Minibinder variants against a bacterial Lrp/AsnC family regulator

The target is a bacterial transcriptional regulator of the Lrp/AsnC family. Its site consists of a β-strand open to backbone pairing and a neighbouring helical surface with both hydrophobic and charged side chains.

Target sequence: MTLTDLDTTDYAILHTLQQEGSIANAELARRLSLSPPAVHARVKRLEEQGFIRGYVALLDRERLGFDMLCFIQISLQLHQLEQVMHFRTVVQQIPEVLECHHVTGEYDYLLKVTVRNRQELERLVMEKLTPIPGVARIHTSLVFSEIKASTALPLSQR

Starting binder: QPIGSLRPEYSRRRYRDIDGEEEVEYERRLYRRTPEGEELLNTNIFKFKAEDEDFFRDFRGFR

Co-folded model of the target and the binder:
């Protein structure tokens, strides 16, 4: 099975959409020298096949008052299936948690979180994360600056 | 010390990483009294830039 059964036009569509997700189909068609119905059909197929997972606006967190960005590493003391599933369920319900990844290394999970201020960070860590059954270690690192944050995949035209 | 009581243990370290950045690390270990002694329930480690410590002064206790 190959993950690249897409043609050159499909890759051009994906490349454009991940840069300009709000582009009108008519403009996208114009850039690719295709009819608007042809572009519409390709985009719809890419969505149905799961190559395009969705569309969202990217927001400026600092302008919206989310002044703090942190990475939190968590280790669990016991790795029983029930405890692991409970941890994952609880974390998925916490809005301040933007990402949660099961990772290799000293810790089990890496979380990306954002909060408005120090008091909210303390509440998140001490009231929402630390009490989860099985949590043994929590290591919180503040982000000093965001050097690069990109959603764009390095696609090659094929 | 009653069975089930909680005892926090705090520490603070300051150090310079390879890039010369001064960082502060707060650590809180929470113990529970058991008939056998004390058991460690969890450890919280909070790491931040040394110049920001004033914003986190009270955070050291996580309360």
């Amino acid at each position: 099975m190959t993950l690249t059964d897409l043609d050159t036009t499909d890759y051009a569509i994906l490349h454009t959409l991940q840069q300009e997700g709000s582009i009108a189909n008519a403009e996208l068609a114009r850039r690719l020298s295709l009819s608007p119905p042809a572009v519409h059909a390709r985009v719809k197929r890419l969505e149905e096949q799961g190559f395009i997972r969705g569309y969202v606006a990217l927001l400026d967190r600092e302008r919206l008052g989310f002044d703090m960005l942190c990475f939190i590493q968590i280790s669990l003391q016991l790795h029983q299936l029930e405890q692991v599933m409970h941890f994952r369920t609880v974390v998925q319900q916490i809005p301040e948690v933007l990402e949660c990844h099961h990772v290799t290394g000293e810790y089990d999970y890496l979380l990306k979180v954002t909060v408005r201020n120090r008091q909210e960070l303390e509440r998140l860590v001490m009231e929402k994360l630390t009490p989860i059954p099985g949590v043994a270690r929590i290591h919180t690192s503040l982000v000093f600056s965001e050097i690069k944050a990109s959603t764009a995949l390095p696609l090659s035209q094929r | 010390q009653p069975i089930g009581s909680l005892r926090p243990e705090y520490s603070r370290r300051r150090y310079r990483d390879i890039d010369g950045e001064e960082e502060v690390e707060y650590e809180r270990r929470l113990y529970r009294r058991t008939p056998e002694g004390e058991e460690l329930l969890n450890t919280n480690i909070f790491k931040f830039k040394a110049e920001d410590e004033d914003f986190f002064r009270d955070f050291r206790g996580f309360r």

All structures and changes in binding described here are computed predictions, not experimental observations.

The binder has 63 residues, so every higher residue number belongs to the target. At the start, Thr43, Ile45 and Lys47 in the binder's third strand pair with the target backbone from Ala136 to Leu142, and the following loop lays phenylalanines against the helical surface. Each mutant is made from, and compared with, the incumbent, meaning the best design so far.

1. E25D/N44Q underperforms badly in silico and is dropped. In the incumbent, third-strand Asn44 hydrogen-bonds to target Thr130 and rests against Met126 and Ile138, while second-strand Glu25 only grazes His139. The mutant has no reliable modelled placement. The longer glutamine may not fit, but the two edits cannot be separated.

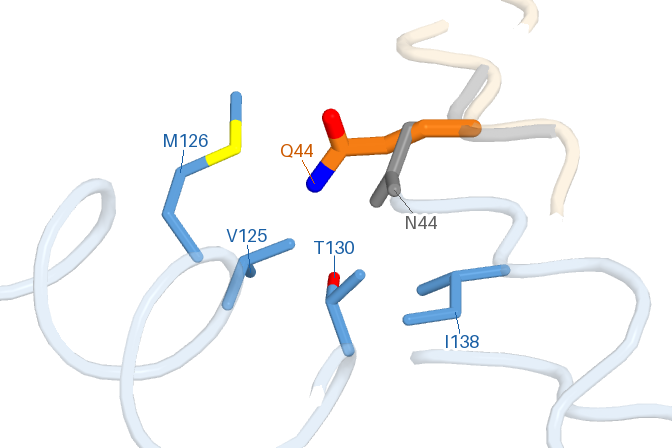
N44Q beside target Val125, Met126, Thr130 and Ile138, with the old side chain gray, the new one orange and target residues blue. In every panel, a dashed line is a polar contact in that particular model; the text follows the consensus of the predictions, so the two can differ.

2. K49L leaves predicted binding essentially unchanged and is not kept. Lysine and leucine at this third-strand position both lie against target Phe144, so the lysine's hydrocarbon stem may already supply what leucine offers.

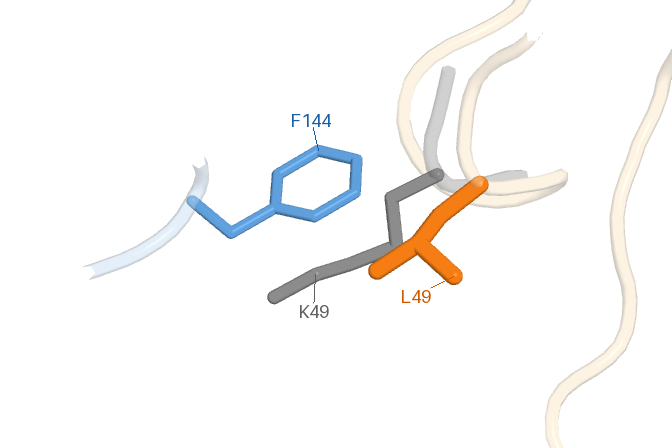
K49L next to target Phe144.

3. E23I/R60F is expected to help and becomes the incumbent. In the second strand, Ile23 settles against target Phe144, which Glu23 hardly reached. In the loop, Arg60 had no lasting contact, whereas Phe60 covers Val125 and Met126 and hydrogen-bonds through its backbone to Glu122. Either edit could contribute by burying hydrophobic surface, despite the loss of Lys47's backbone bond to Leu142.

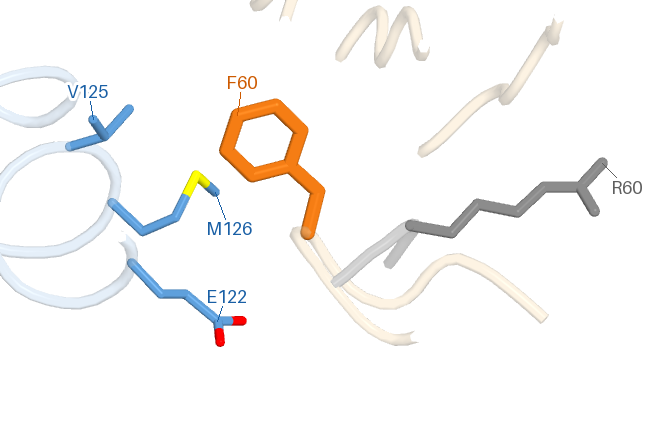
R60F near target Glu122, Val125 and Met126, with the old binder laid onto the new pose.

4. With F55R, predicted binding is about the same, and the incumbent stays. This loop position stops packing against target Arg118 but keeps its backbone hydrogen bond to it, suggesting that the ring adds little.

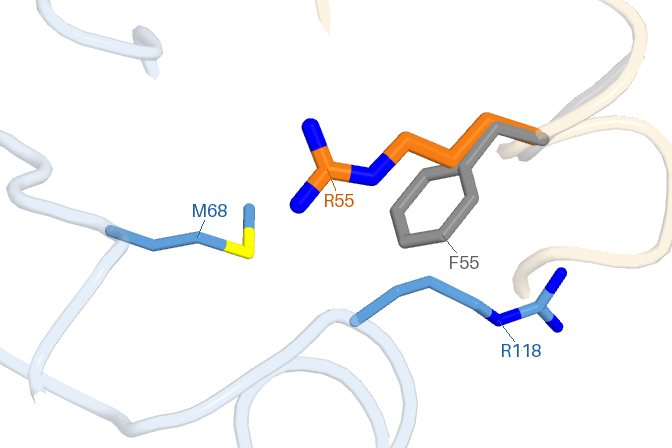
F55R with target Met68 and Arg118.

5. F46L/K49L outperforms the incumbent in silico, and both edits carry forward. Third-strand Phe46 contacted target Leu121 and Thr140; Leu46 contacts Thr140 and Leu142, while position 49 stays on Phe144. Lys47 regains its backbone bond to Leu142, Phe48 reaches that same residue, and Phe55 meets Met68. The smaller Leu46 may let the strand seat better, although K49L was neutral only in an earlier background and could contribute here.

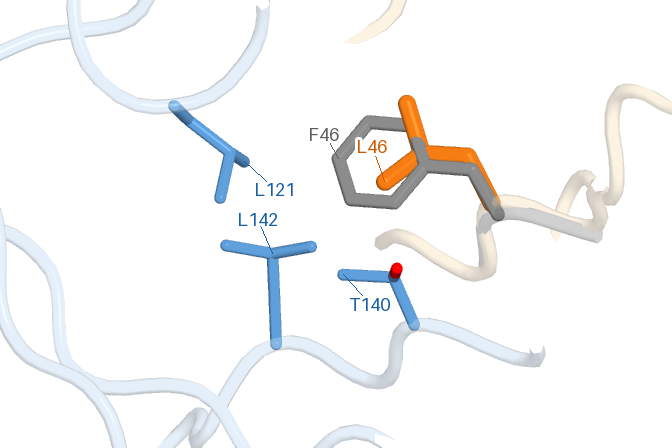
F46L among target Leu121, Thr140 and Leu142.

6. L46Y/F56E sharply reduces predicted binding and is discarded. Leu46 lay against target Thr140 and Leu142, and loop residue Phe56 against Met68, Arg118 and Leu142, but the mutant cannot be placed with confidence. A bulky phenol or a carboxylate could each disrupt this largely nonpolar patch.

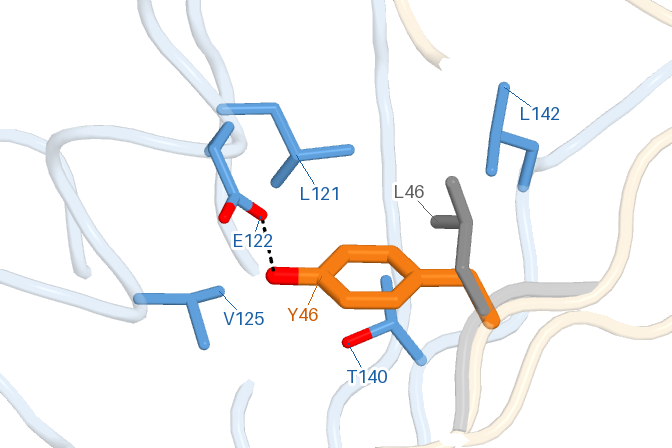
L46Y with target Leu121, Glu122, Val125, Thr140 and Leu142.

7. I23F/L49G is expected to make little difference and is not adopted. Ile23 and Leu49 both leaned on target Phe144; Phe23 finds no stable contact and Gly49 only brushes the ring. Packing there appears dispensable, though a new contact between Lys47 and target His139 may compensate.

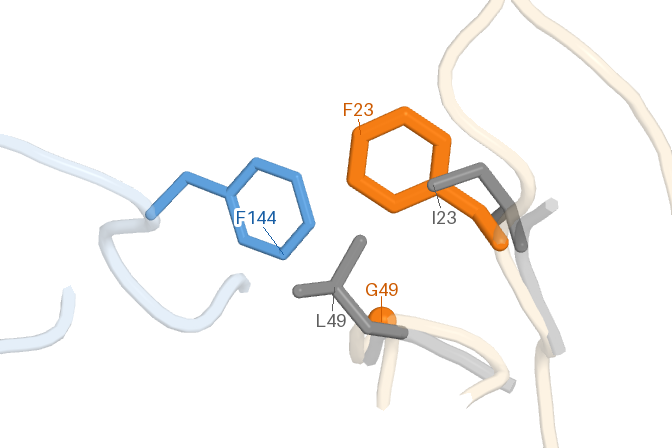
L49G and I23F around target Phe144.

8. I45V/F48D is expected to hurt, so the incumbent stands. Val45 preserves isoleucine's backbone bonds to target Ile138 and Thr140 and its contact with His139. Further along the strand, Asp48 trades packing on Leu142 for a salt bridge to Arg118. Other salt bridges form too, but apparently cannot offset the lost packing and the broken backbone bond between Lys47 and Leu142.

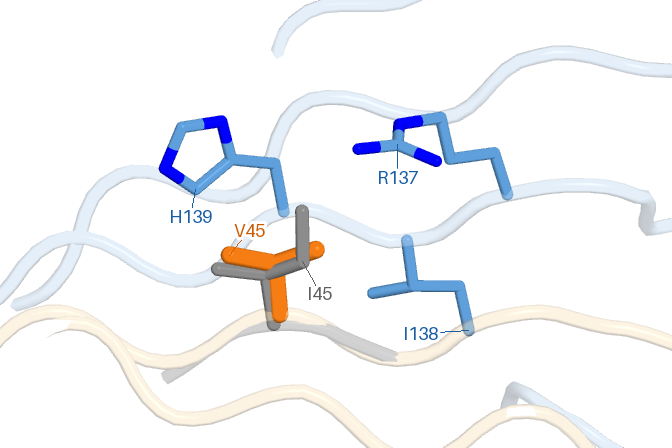
I45V beside target Arg137, Ile138 and His139.

9. For N42G/I45Q, predicted binding is greatly reduced, and neither edit is kept. In the third strand, Gly42 gives up most of asparagine's contact with target Ala136. Gln45 retains the strand pairing and adds hydrogen bonds to Tyr107 and Arg137, while binder Arg28 leaves Met126. Glycine's flexibility or the cost of partly burying an amide could be responsible.

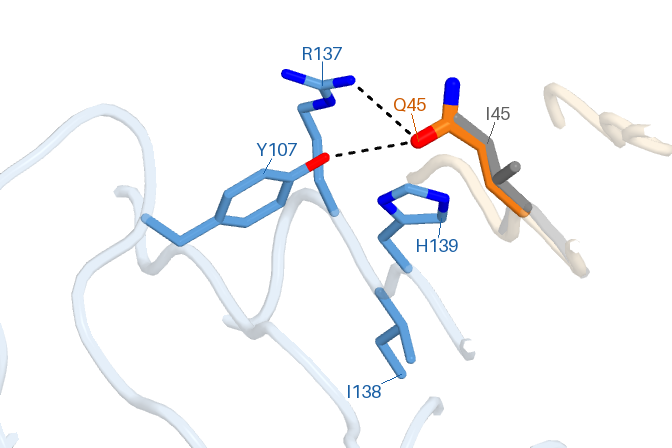
I45Q with target Tyr107, Arg137, Ile138 and His139.

10. I45T/F55D performs about level with the incumbent in silico and is set aside. Threonine, β-branched like isoleucine, maintains the strand pairing and the contact with target His139. Asp55 loses Met68 but forms a salt bridge with Arg118, and Phe48 slips off Leu142. The gains and losses may cancel.

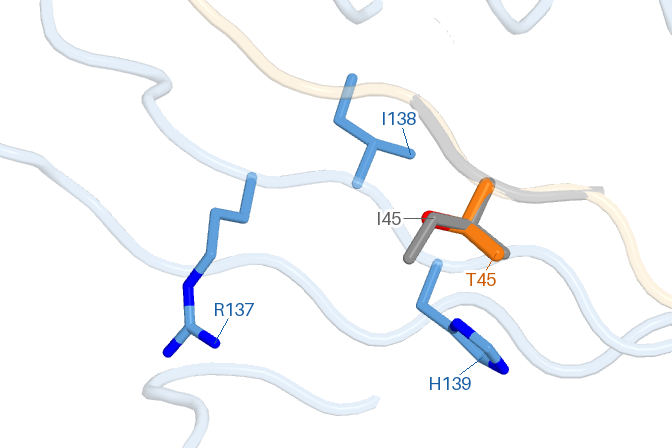
I45T alongside target Arg137, Ile138 and His139.

11. I45V alone leaves predicted binding roughly unchanged, and Ile45 stays. Valine makes the same backbone bonds and the same contact with target His139. This points to F48D as the likely liability in mutant 8.

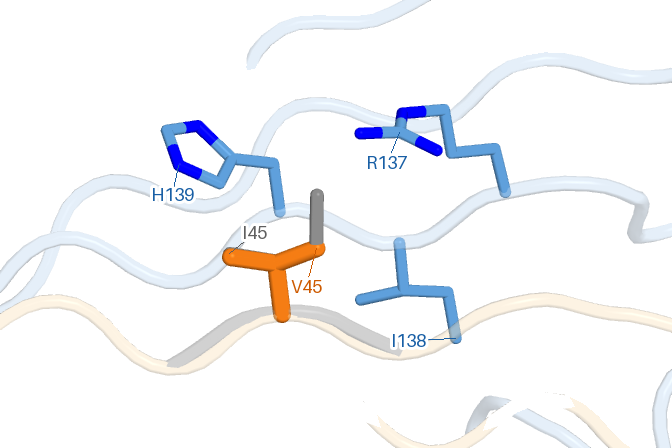
I45V near target Arg137, Ile138 and His139.

12. N42F/K47H underperforms by a wide margin in silico and is rejected. Phe42 adds target Thr130 to the existing Ala136 contact. His47 packs against and hydrogen-bonds to His139, but loses lysine's backbone bond to Leu142. Binder Asn44, Phe48 and Phe55 also shed packing contacts, so one or both new rings may shift the strand.

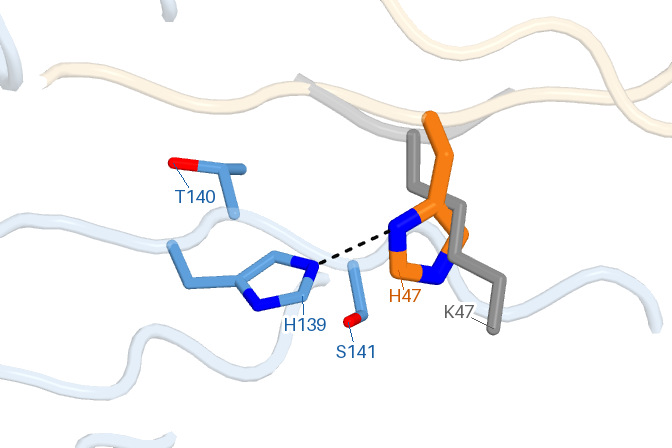
K47H beside target His139, Thr140 and Ser141.

13. F55D on its own is expected to be about neutral and is not retained. Packing against target Met68 and Arg118 gives way to a backbone hydrogen bond with Arg118. Leu46 and Phe48 also lose touch with Leu142, and the contacts do not explain why this costs so little.

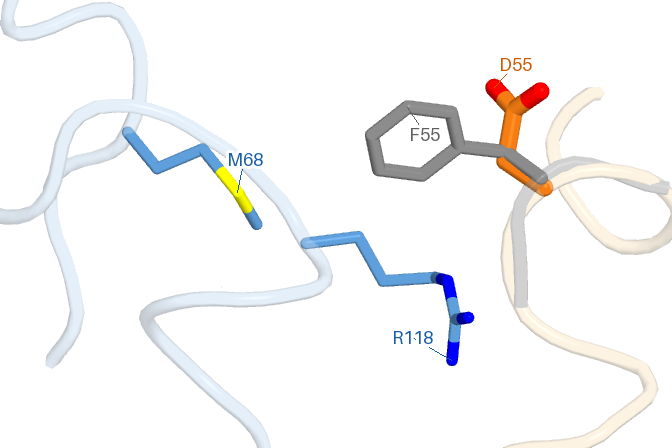
F55D next to target Met68 and Arg118.

14. F48L reduces predicted binding, so Phe48 remains. Leucine scarcely reaches target Leu142, Leu46 comes away from it too, and Phe55 leaves Met68. Since similar contacts vanish harmlessly in mutant 13, the ring may also support the binder's own structure in a way that neither leucine nor aspartate can.

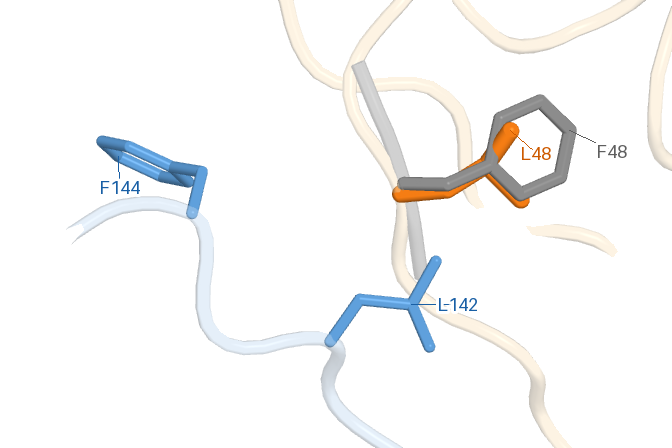
F48L with target Leu142 and Phe144.

15. F56Y/F60L underperforms in silico and goes no further. Tyr56 keeps target Met68 and Leu142 but loses Arg118. Leu60 matches phenylalanine's contacts with Glu122 and Met126, though binder Arg28 parts from Met126. Either the added hydroxyl at 56 or the smaller hydrophobic surface at 60 could account for the decline.

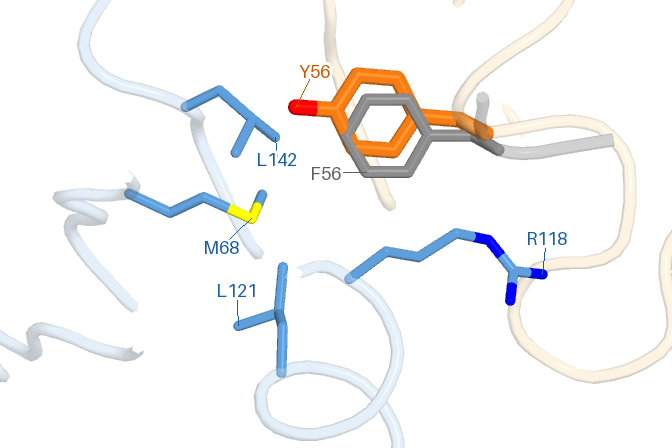
F56Y among target Met68, Arg118, Leu121 and Leu142.

16. With K47S, predicted binding is improved, and the mutant becomes the incumbent. Serine keeps lysine's backbone bonds to target Thr140 and Leu142 and adds a hydrogen bond to His139. Histidine also bonded to His139 in mutant 12, but serine may be small enough to do so without disturbing the pairing.

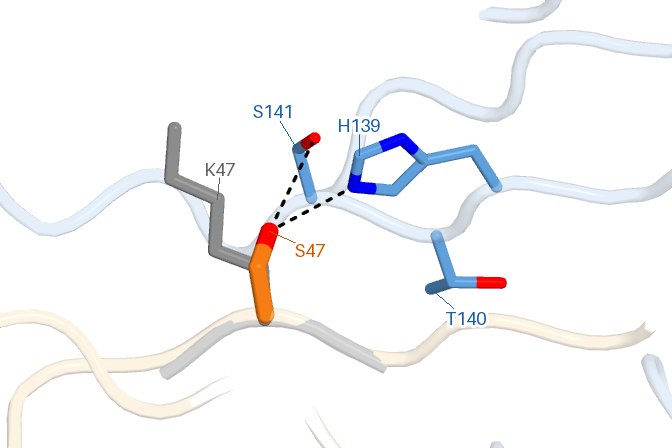
K47S beside target His139, Thr140 and Ser141.

17. I23V/N44E is expected to hurt severely and is not kept. Position 23 only skims target Phe144 with either side chain. Glu44 still hydrogen-bonds to Thr130 but packs there instead of on Ile138, and binder Arg28, Phe59 and Phe60 lose contacts with the helical surface. A longer, charged residue may fit poorly at 44, echoing mutant 1, though neither mutant isolates that position.

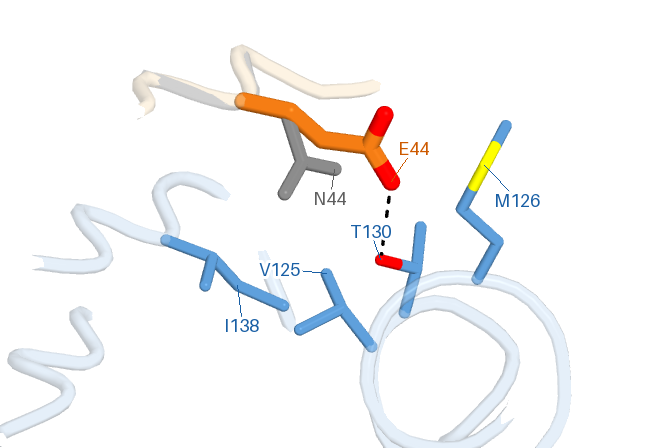
N44E with target Val125, Met126, Thr130 and Ile138.

The best design overall is mutant 16, which carries E23I/F46L/K47S/K49L/R60F. It far outperforms the start in silico, and its interface is predicted with confidence.

Final binder: QPIGSLRPEYSRRRYRDIDGEEIVEYERRLYRRTPEGEELLNTNILSFLAEDEDFFRDFFGFR

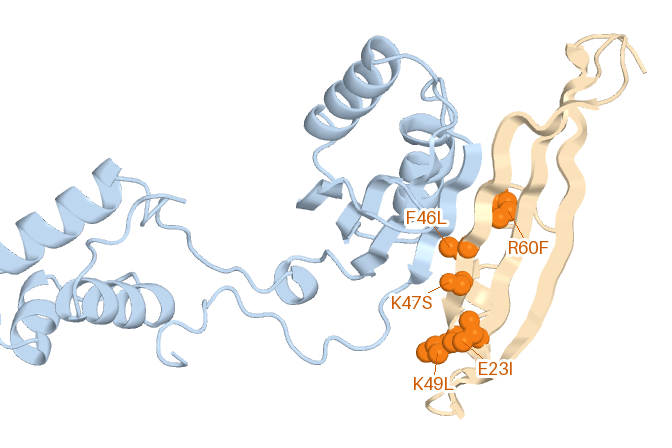
The final complex, with the target pale blue, the binder pale orange and side chains that differ from the start as orange spheres.

The predictions favor a binder whose positions 43, 45 and 47 pair with the target backbone from Ala136 to Leu142. Position 45 accepts the β-branched isoleucine, valine or threonine, and 47 does best with a small serine that hydrogen-bonds to target His139. Leucine at 46 and phenylalanine at 48 are the preferred combination over Leu142, while the short, neutral Asn44 suits the space by Thr130 and Ile138. In the loop, the favored designs place Phe56, Phe59 and Phe60 across target Met68 and the helical surface from Arg118 to Met126. Binder positions 23, 49 and 55 are more permissive.

The predictions disfavor replacing Phe48 with a smaller or charged residue. On the less direct evidence of paired edits, they also argue against longer side chains at 44, glycine or phenylalanine at 42, and added polarity at 46 or 56. Extra hydrogen bonds and salt bridges are not expected to help when they come at the expense of strand pairing and the packing around it.